The surface that the binder covers on this target, a DUF4258 domain-containing protein from Paraburkholderia, has two chemically different parts. One is helical and displays a tryptophan among arginines and lysines. The other is made of loops, rich in acidic side chains and offering backbone groups for hydrogen bonding. The binder is a helical miniprotein of 80 residues. Every structure and binding outcome described here is computed rather than measured.

Target sequence: MKRTLAAILIALSALCMAQPKPEPQCDRWPTNIAEGRLKKAGMLGNIDYTKTQAMQLASEKIGKEEDGEQLWREVYHITFHETNGNKVKVIAVNDAGEFECSMSAVEVFVVSKHLLSRVENDRMFKQIE

Starting binder sequence: GEEIREGLAKIASKHPVLKDMVEEALRFLNRIEKENFSKRMLEKKKKNMKYVVDEIKLGVEGNEEDLALLDEVIELISEL

Structure prediction before any mutation:
């Protein structure tokens, strides 16, 4: 059981490395942009970077640049883990090329977000009174 | 290209969290220096590279020296 799961994970990693395109590095670009956008908007606090998760939901060929470079539109589900234990989940969409990940602006859609912790919400509710 | 690399390397050294974004800018630079892009494609690549550096600038907001360095990098990109 453990050896079979490890072999599957190793094989998936090798398949990704066999592709000549910027894999898996394209998930980090939209993740970095989403973090900055959410922090600027006050929707993301301090995060535990060791827990940040990104999963590619889709990659679609969308045509080529004038020089023939293939372009993809990529969709990522990204989970940020705030140090207070809350999660902030977003969908990020951007276009990538064969070499660079930043071929368009990154669109960021918030899926879920705790605006305040339970303690902070309770404090704010009490102050309204 | 060496001044651009030096400027970006200083930023990545001072701000490790920006390392991945600096590497994206360097990918554009490497291709611009190695490939013979048409004028039109070169200007598009320079524009994309400047966009990446603009995003890096947001990461050093409040640091006047780092902002000035990145503005110099943007001007150098225009000269590529």
């Amino acid at each position: 059981m453990k050896r079979t799961l490890a072999a599957i994970l190793i094989a998936l990693s090798a398949l990704c490395m066999a592709q000549p395109k910027p894999e898996p590095q394209c998930d980090r670009w939209p993740t970095n942009i989403a973090e900055g956008r959410l922090k600027k908007a006050g929707m993301l606090g301090n995060i535990d970077y060791t827990k940040t998760q990104a999963m590619q939901l889709a990659s679609e060929k969308i045509g080529k640049e004038e020089d023939g470079e293939q372009l993809w539109r990529e969709v990522y589900h990204i989970t940020f883990h705030e140090t207070n234990g809350n999660k902030v989940k977003v969908i990020a969409v951007n276009d990538a090329g064969e070499f660079e990940c930043s071929m368009s602006a990154v669109e960021v859609f918030v899926v879920s977000k705790h605006l305040l912790s339970r303690v902070e919400n309770d404090r704010m509710f009490k102050q309204i009174e | 290209g060496e001044e651009i690399r030096e400027g970006l390397a200083k930023i990545a050294s001072k701000h490790p969290v920006l390392k991945d974004m600096v590497e994206e800018a360097l990918r554009f630079l490497n291709r611009i220096e190695k490939e013979n892009f048409s004028k039109r494609m070169l200007e598009k690549k320079k524009k994309n590279m400047k966009y990446v550096v603009d995003e890096i600038k947001l990461g050093v907001e409040g640091n006047e020296e780092d902002l000035a360095l990145l503005d110099e990098v943007i001007e150098l990109i225009s000269e590529l």

The binder meets the target with its second and third helices. Its Met21, Glu24, Val52 and Glu55 gather around target Trp29. Its Arg31, Arg40, Lys44 and Lys45 face the acidic loops, while its Asp20, Glu55 and Glu61 pair with target Arg28, Arg37 and Lys40, respectively. Each candidate is made from the working design, the best binder so far, which at first is the starting sequence.

The first candidate is F37R+Y51L+E55S. Binder Phe37 grazes target Asp67, Tyr51 lightly touches target Trp29, Arg37 and Ser104 to Val106, and Glu55 rests on target Trp29 and Ile33 while pairing with Arg37. The combination is predicted to impair binding severely. No reliable bound arrangement emerges, so the new contacts are unknown, but smaller side chains at 51 and 55 may leave the tryptophan poorly covered.

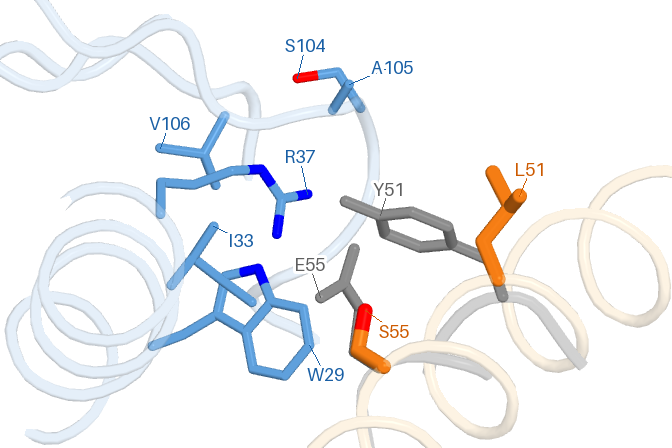
Y51L and E55S are overlaid on the earlier pose near target Trp29, Ile33 and Arg37, with old side chains gray, new ones orange and target residues blue. Dashes in these pictures mark polar contacts in a single prediction; the text counts only contacts that most of the models share.

E24Q+E61K replaces two acids. Binder Glu24 lies against target Trp29 and Glu100 and hydrogen-bonds to the backbone of Cys101 and Ser102 and to the Ser102 side chain; binder Glu61 pairs with target Lys40. This candidate is predicted to diminish binding greatly, and its placement is uncertain. An amide may be a poor substitute for a carboxylate at that loop, and the new lysine could repel target Lys40.

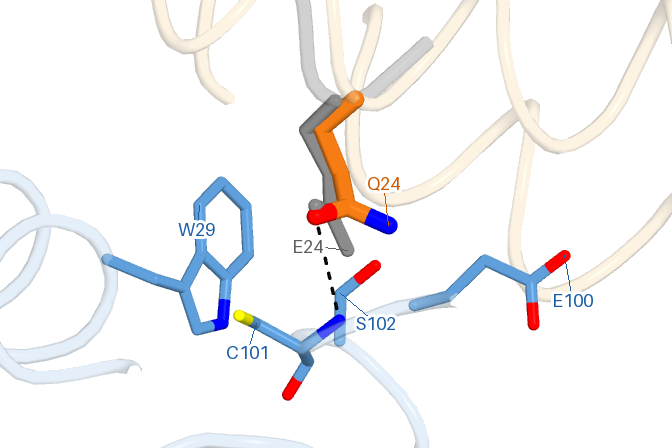
E24Q is shown with target Trp29, Glu100, Cys101 and Ser102.

In F28I+K44Q, the changes fall on binder Phe28, which leans on target Glu100 and Met103, and Lys44, which forms a salt bridge with target Glu65. Together they are predicted to impair binding. Ile28 keeps only the Glu100 contact, and Gln44 has no lasting partner. Binder Arg31 gains a bridge to target Asp67 and packing against Glu100, but binder Glu35 nears the like-charged Asp67, Lys45 loses target Glu69, and Glu55 slips off target Trp29. Poorer charge pairing along the acidic loops may contribute.

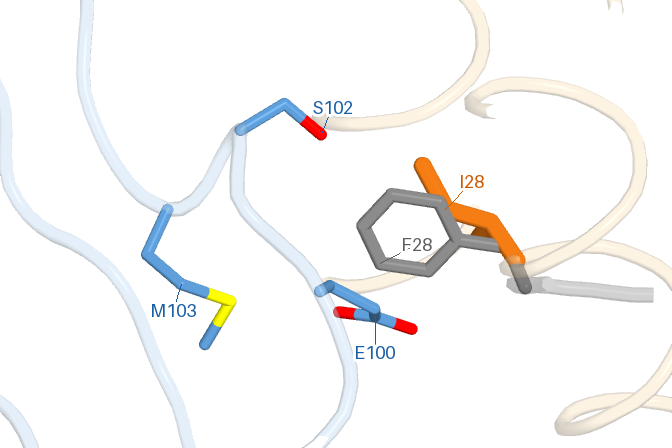
F28I appears beside target Glu100, Ser102 and Met103.

R27D alters a binder arginine that only brushes target Phe99 and Glu100. On its own, it is predicted to diminish binding sharply, leaving no dependable model of the complex. The likely cause is electrostatic: an acid replaces a base beside an acidic loop, and charges can repel without close packing.

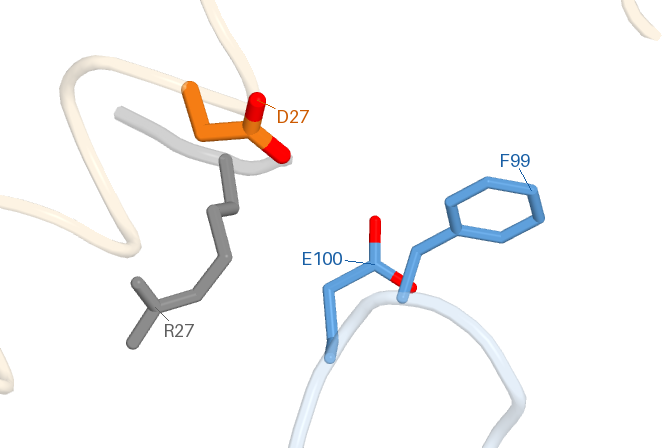
R27D is overlaid on the earlier pose beside target Phe99 and Glu100.

The candidate E24L+R31Q+V52A involves binder Glu24, with its hydrogen bonds to the target loop; Arg31, which bridges to target Glu69 and Glu100 and lies on Phe99; and Val52, which touches target Trp29. It is predicted to impair binding heavily, and the binder cannot be placed reliably. Lost hydrogen bonding, charge and nonpolar bulk could each be responsible.

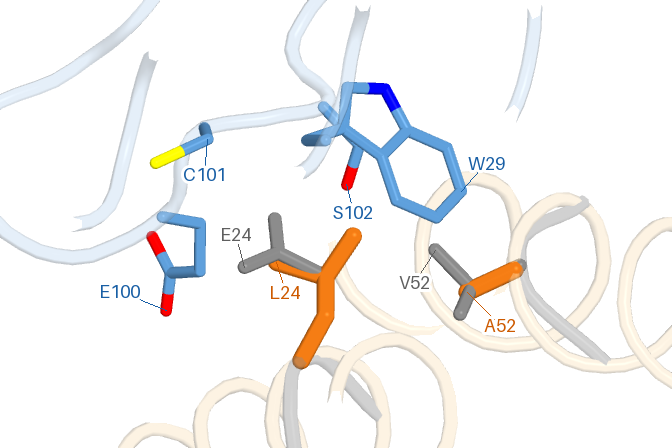
E24L and V52A are set on the earlier pose among target Trp29, Glu100, Cys101 and Ser102.

F28Y+A68K returns to binder Phe28, against target Glu100 and Met103, and includes Ala68, which has no regular target contact from the fourth helix. The pair is predicted to improve binding and enters the working design. Tyr28 gives up Met103 but stays on Glu100 and hydrogen-bonds to the backbone and side chain of target Ser102, against which binder Tyr51 now settles. Lys68 finds no partner, so the new hydroxyl is the more plausible contributor, although neither change is tested alone.

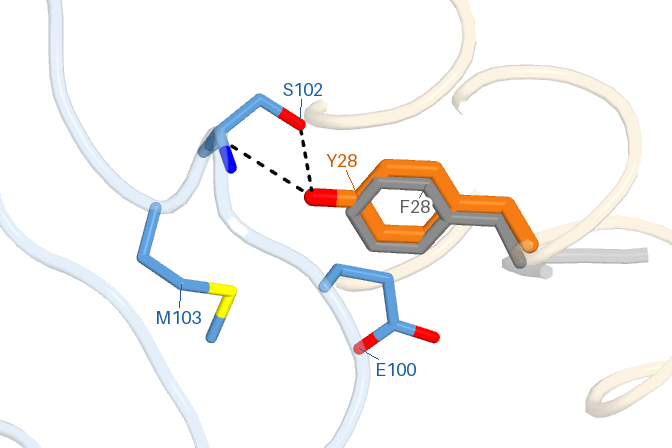
F28Y is shown with target Glu100, Ser102 and Met103.

Next comes V17Y+R40K+N48V. In the working design, Val17 touches target Tyr49, Arg40 both lies against and pairs with target Glu66, and Asn48 skims target Ser102 and Met103. These changes are predicted to diminish binding strongly. Tyr17 loses hold of the target, Lys40 touches Glu66 without a salt bridge, Val48 only grazes Ser102, and binder Tyr51 leaves that serine. Several modest losses may be adding up.

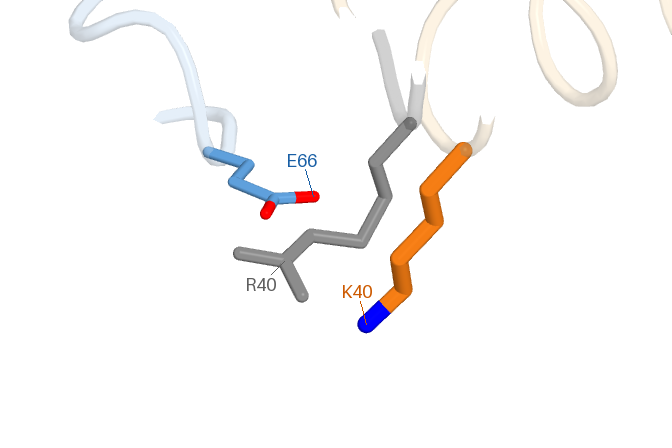
R40K is shown next to target Glu66.

V17T+R31E+Y51Q changes binder Val17, on target Tyr49; Arg31, paired with target Glu69 and Glu100; and Tyr51, on target Trp29 and Ser102. The set is predicted to impair binding greatly and yields no trustworthy complex. A glutamate facing the target's acids is an obvious suspect, though losing the aromatic ring at 51 may also matter.

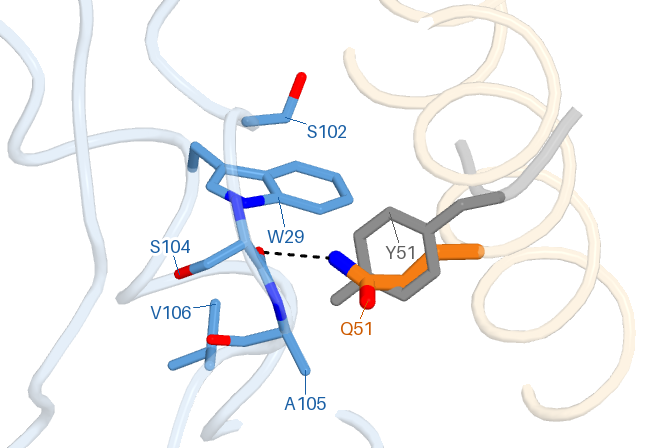
Y51Q appears with target Trp29, Ser102 and Ser104 to Val106.

With R40V+K45E, the residues replaced are binder Arg40, the partner of target Glu66, and Lys45, the partner of target Glu69 and Glu100. The result is predicted to diminish binding by a wide margin. The new contacts cannot be assigned, but valine cannot form a salt bridge, and glutamate probably turns attraction into repulsion.

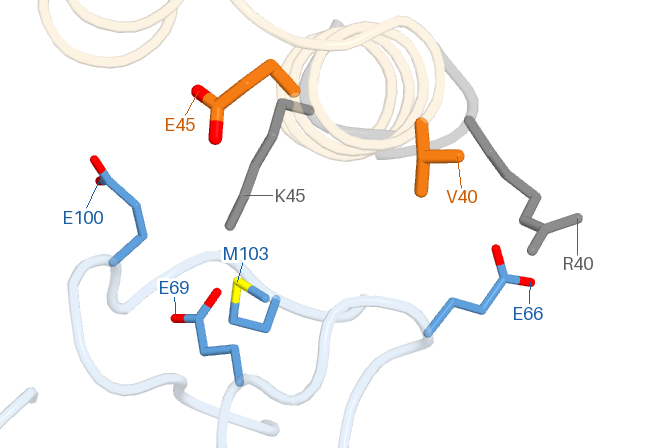
K45E and R40V are shown with target Glu66, Glu69, Glu100 and Met103.

R27E+M41H+K44G concerns the same region. Binder Arg27 sits at the edge of target Phe99 and Glu100, Met41 rests on target Glu65 and Asp67, and Lys44 pairs with Glu65. This candidate is predicted to impair binding severely, with no clear docking position. Removing two bases and adding an acid presumably makes this face a poor match for the acidic loops.

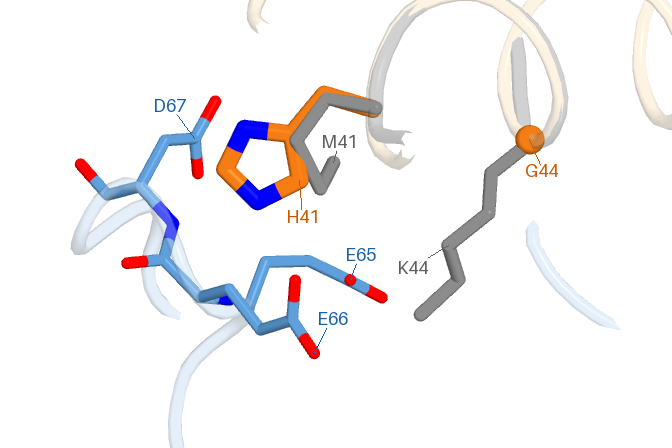
M41H and K44G are overlaid on the earlier pose near target Glu65, Glu66 and Asp67.

In N48Q+M49F+S78D, binder Asn48 has only glancing contact with target Ser102 and Met103, while binder Met49 and Ser78 have no persistent target contact. The three changes are predicted to boost binding, and all are carried forward. Gln48 just reaches target Glu65 and Met103, and Phe49 and Asp78 remain unengaged. The contacts do not explain the gain; an effect on the binder's own fold is possible.

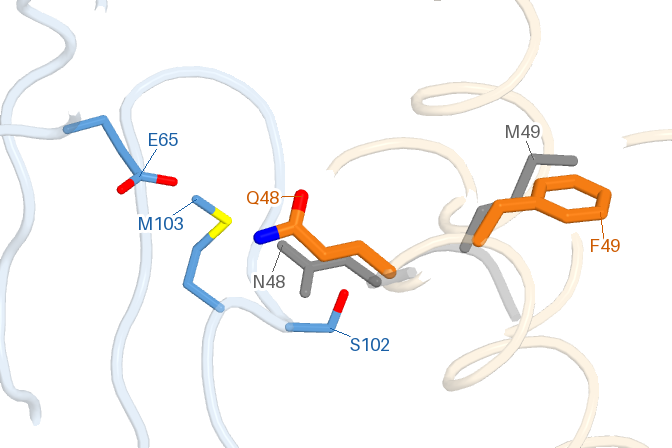
N48Q and M49F appear with target Glu65, Ser102 and Met103.

R31E+F37Y+E55S spans both parts of the site. Binder Arg31 pairs with target Glu69 and Glu100, Phe37 brushes target Asp67, and Glu55 meets target Trp29, Ile33 and Arg37. Combined, the changes are predicted to diminish binding steeply, and no credible complex is obtained. Charge reversal at 31 is again a likely burden, but cannot be separated from the other changes.

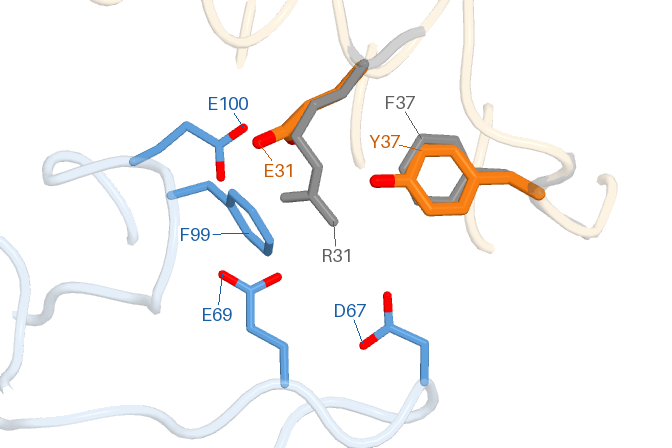
R31E and F37Y are set on the earlier pose beside target Asp67, Glu69, Phe99 and Glu100.

The single change E24R replaces the binder glutamate lodged between target Trp29 and the loop from Glu100 to Ser102. It is predicted to impair binding drastically, and the bound geometry is unresolved. Arginine is longer and donates hydrogen bonds where glutamate accepts them, so it probably cannot engage the loop in the same way. Local fit seems to outweigh any attraction to the neighboring acids.

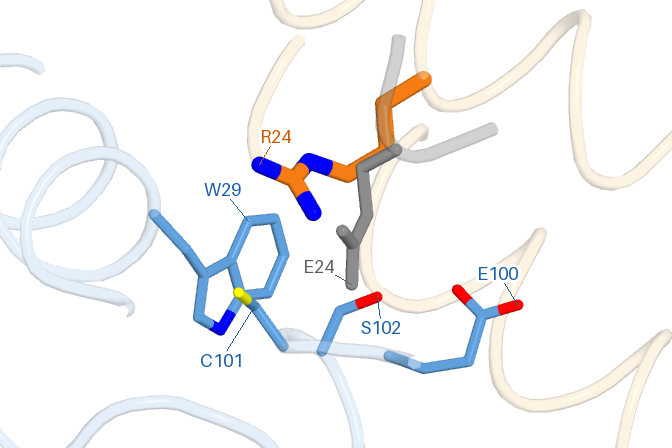
E24R is shown among target Trp29, Glu100, Cys101 and Ser102.

G59R places a side chain on the binder's third helix, where Gly59 has no sustained contact with the target. This change is predicted to improve binding and joins the working design. Arg59 lies across target Glu35 and Gly36, forms a salt bridge with that glutamate and hydrogen-bonds to the backbone of target Asn32. The added interface apparently outweighs the nearness of the positively charged target Lys39.

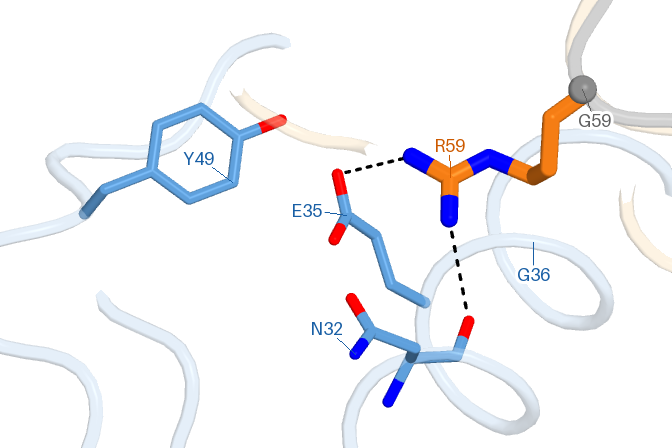
G59R appears with target Asn32, Glu35, Gly36 and Tyr49.

M21Q+R27W exchanges binder Met21, which lies on target Trp29 and Asn32, and Arg27, at the margin of target Phe99 and Glu100. The pair is predicted to diminish binding greatly. With no reliable complex to inspect, the reasons are tentative: glutamine offers the target's tryptophan a more polar neighbor, and position 27 trades positive charge for bulk.

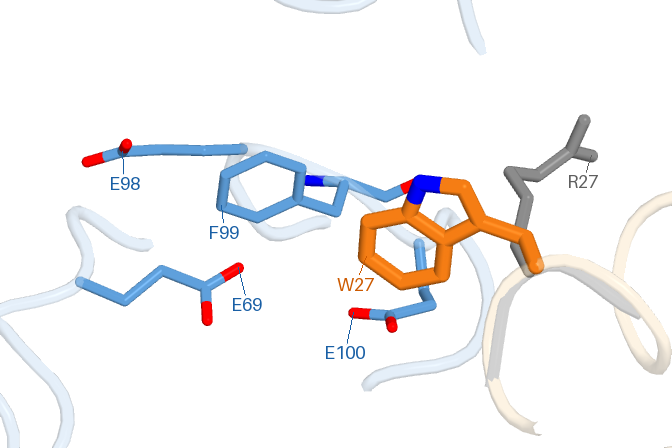
R27W is overlaid on the earlier pose near target Glu69, Glu98, Phe99 and Glu100.

In Y28I+E55Q, binder Tyr28 starts out on target Glu100 and hydrogen-bonded to Ser102, and Glu55 on target Trp29 and Ile33 and paired with Arg37. The candidate is predicted to leave binding about unchanged, and the working design stays as it is. Both new residues keep the packing and lose the polar links. Binder Tyr51 also leaves target Trp29 and Ser102, and Lys45 loses target Glu69. However, binder Gln48 gains hydrogen bonds to target Glu100 and the Ser102 backbone, and Met41 meets target Glu65, which may compensate.

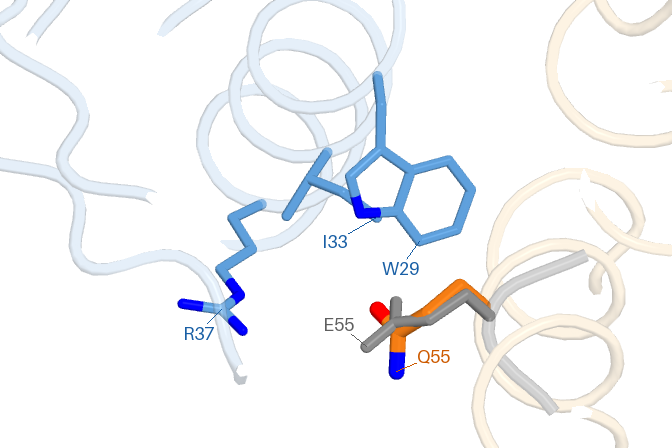
E55Q is shown with target Trp29, Ile33 and Arg37.

M21T+E24I+R59K alters binder Met21 and Glu24, both neighbors of target Trp29, and Arg59, which engages target Asn32, Glu35 and Gly36. It is predicted to impair binding severely, leaving the binder without a well-defined position. The isoleucine side chain cannot hydrogen-bond to the target loop, a plausible cause, although the shorter residues at 21 and 59 may share the responsibility.

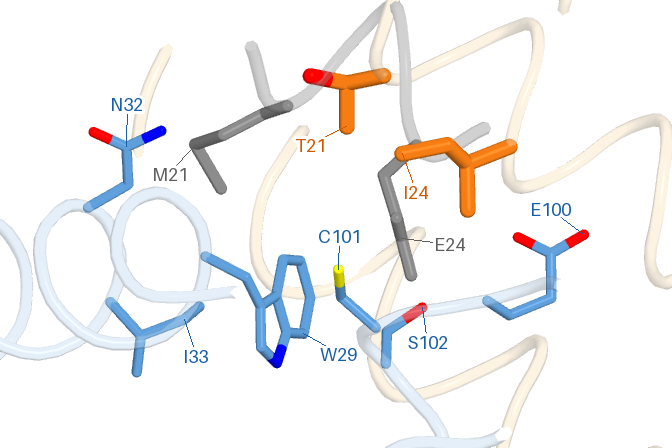
E24I and M21T appear with target Trp29, Asn32, Ile33 and Glu100 to Ser102.

V17M+K45L replaces binder Val17, against target Tyr49, and Lys45, paired with target Glu69 and Glu100. These changes are predicted to diminish binding. Neither new side chain holds a target contact. Binder Tyr28 gains packing on target Met103, as do Met41 and Lys44 on target Glu65, but binder Arg59 draws away from target Lys39 and loses its bridge to Glu35, and Glu61 parts from target Lys40. The extra packing seems not to repay the lost ion pairs.

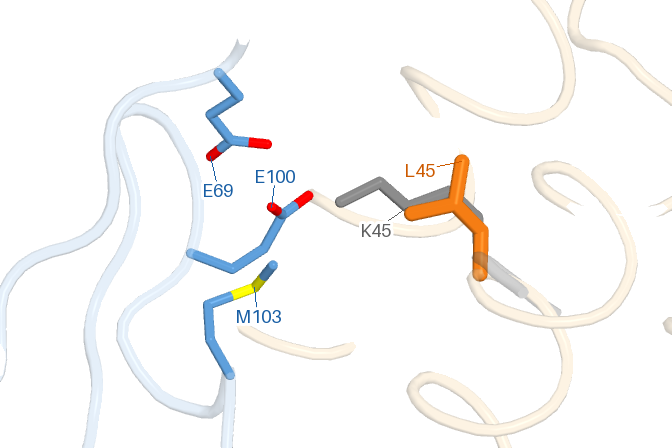
K45L is shown beside target Glu69, Glu100 and Met103.

The best design overall carries F28Y+N48Q+M49F+G59R+A68K+S78D. Together these changes are predicted to improve binding greatly over the start, and the interface is modelled with confidence.

Final binder sequence: GEEIREGLAKIASKHPVLKDMVEEALRYLNRIEKENFSKRMLEKKKKQFKYVVDEIKLRVEGNEEDLKLLDEVIELIDEL

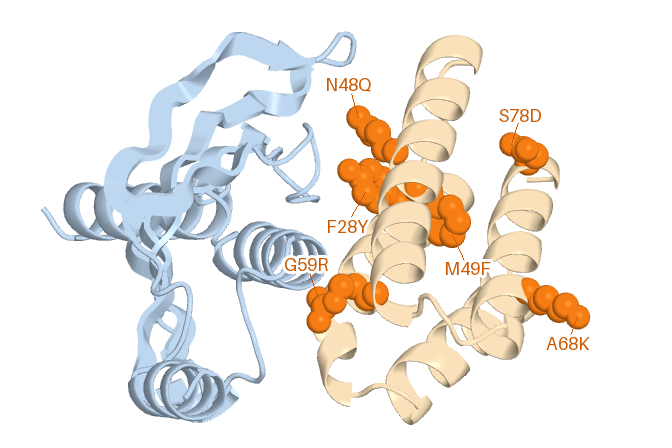
The whole final complex is shown with the target pale blue, the binder pale orange and the side chains that differ from the start as orange spheres.

The predictions favor a binder that surrounds target Trp29 and hydrogen-bonds to the loop beside it. Binder Met21, Tyr51, Val52 and a long side chain at 55 supply the packing, and glutamine appears acceptable at 55 in the one combination tried. Glutamate is favored at 24, where it engages target Cys101 and Ser102. Binder Tyr28 adds hydrogen bonds to that serine, though Gln48, which rests on target Met103 in the final model, may partly stand in for it.

Toward the acidic loops, the predictions favor positive side chains at binder positions 27, 31, 40, 44 and 45. Toward the helical part, they favor an arginine at 59 reaching target Asn32 and Glu35, and the best design retains Val17 against target Tyr49 and acids at 20 and 61 opposite target Arg28 and Lys40. The changes to avoid are replacing Glu24, putting acids opposite the acidic loops or stripping the bases there, and shrinking the side chains around the tryptophan. Single changes support this advice at positions 24, 27 and 59; elsewhere it rests on changes made together and is less certain.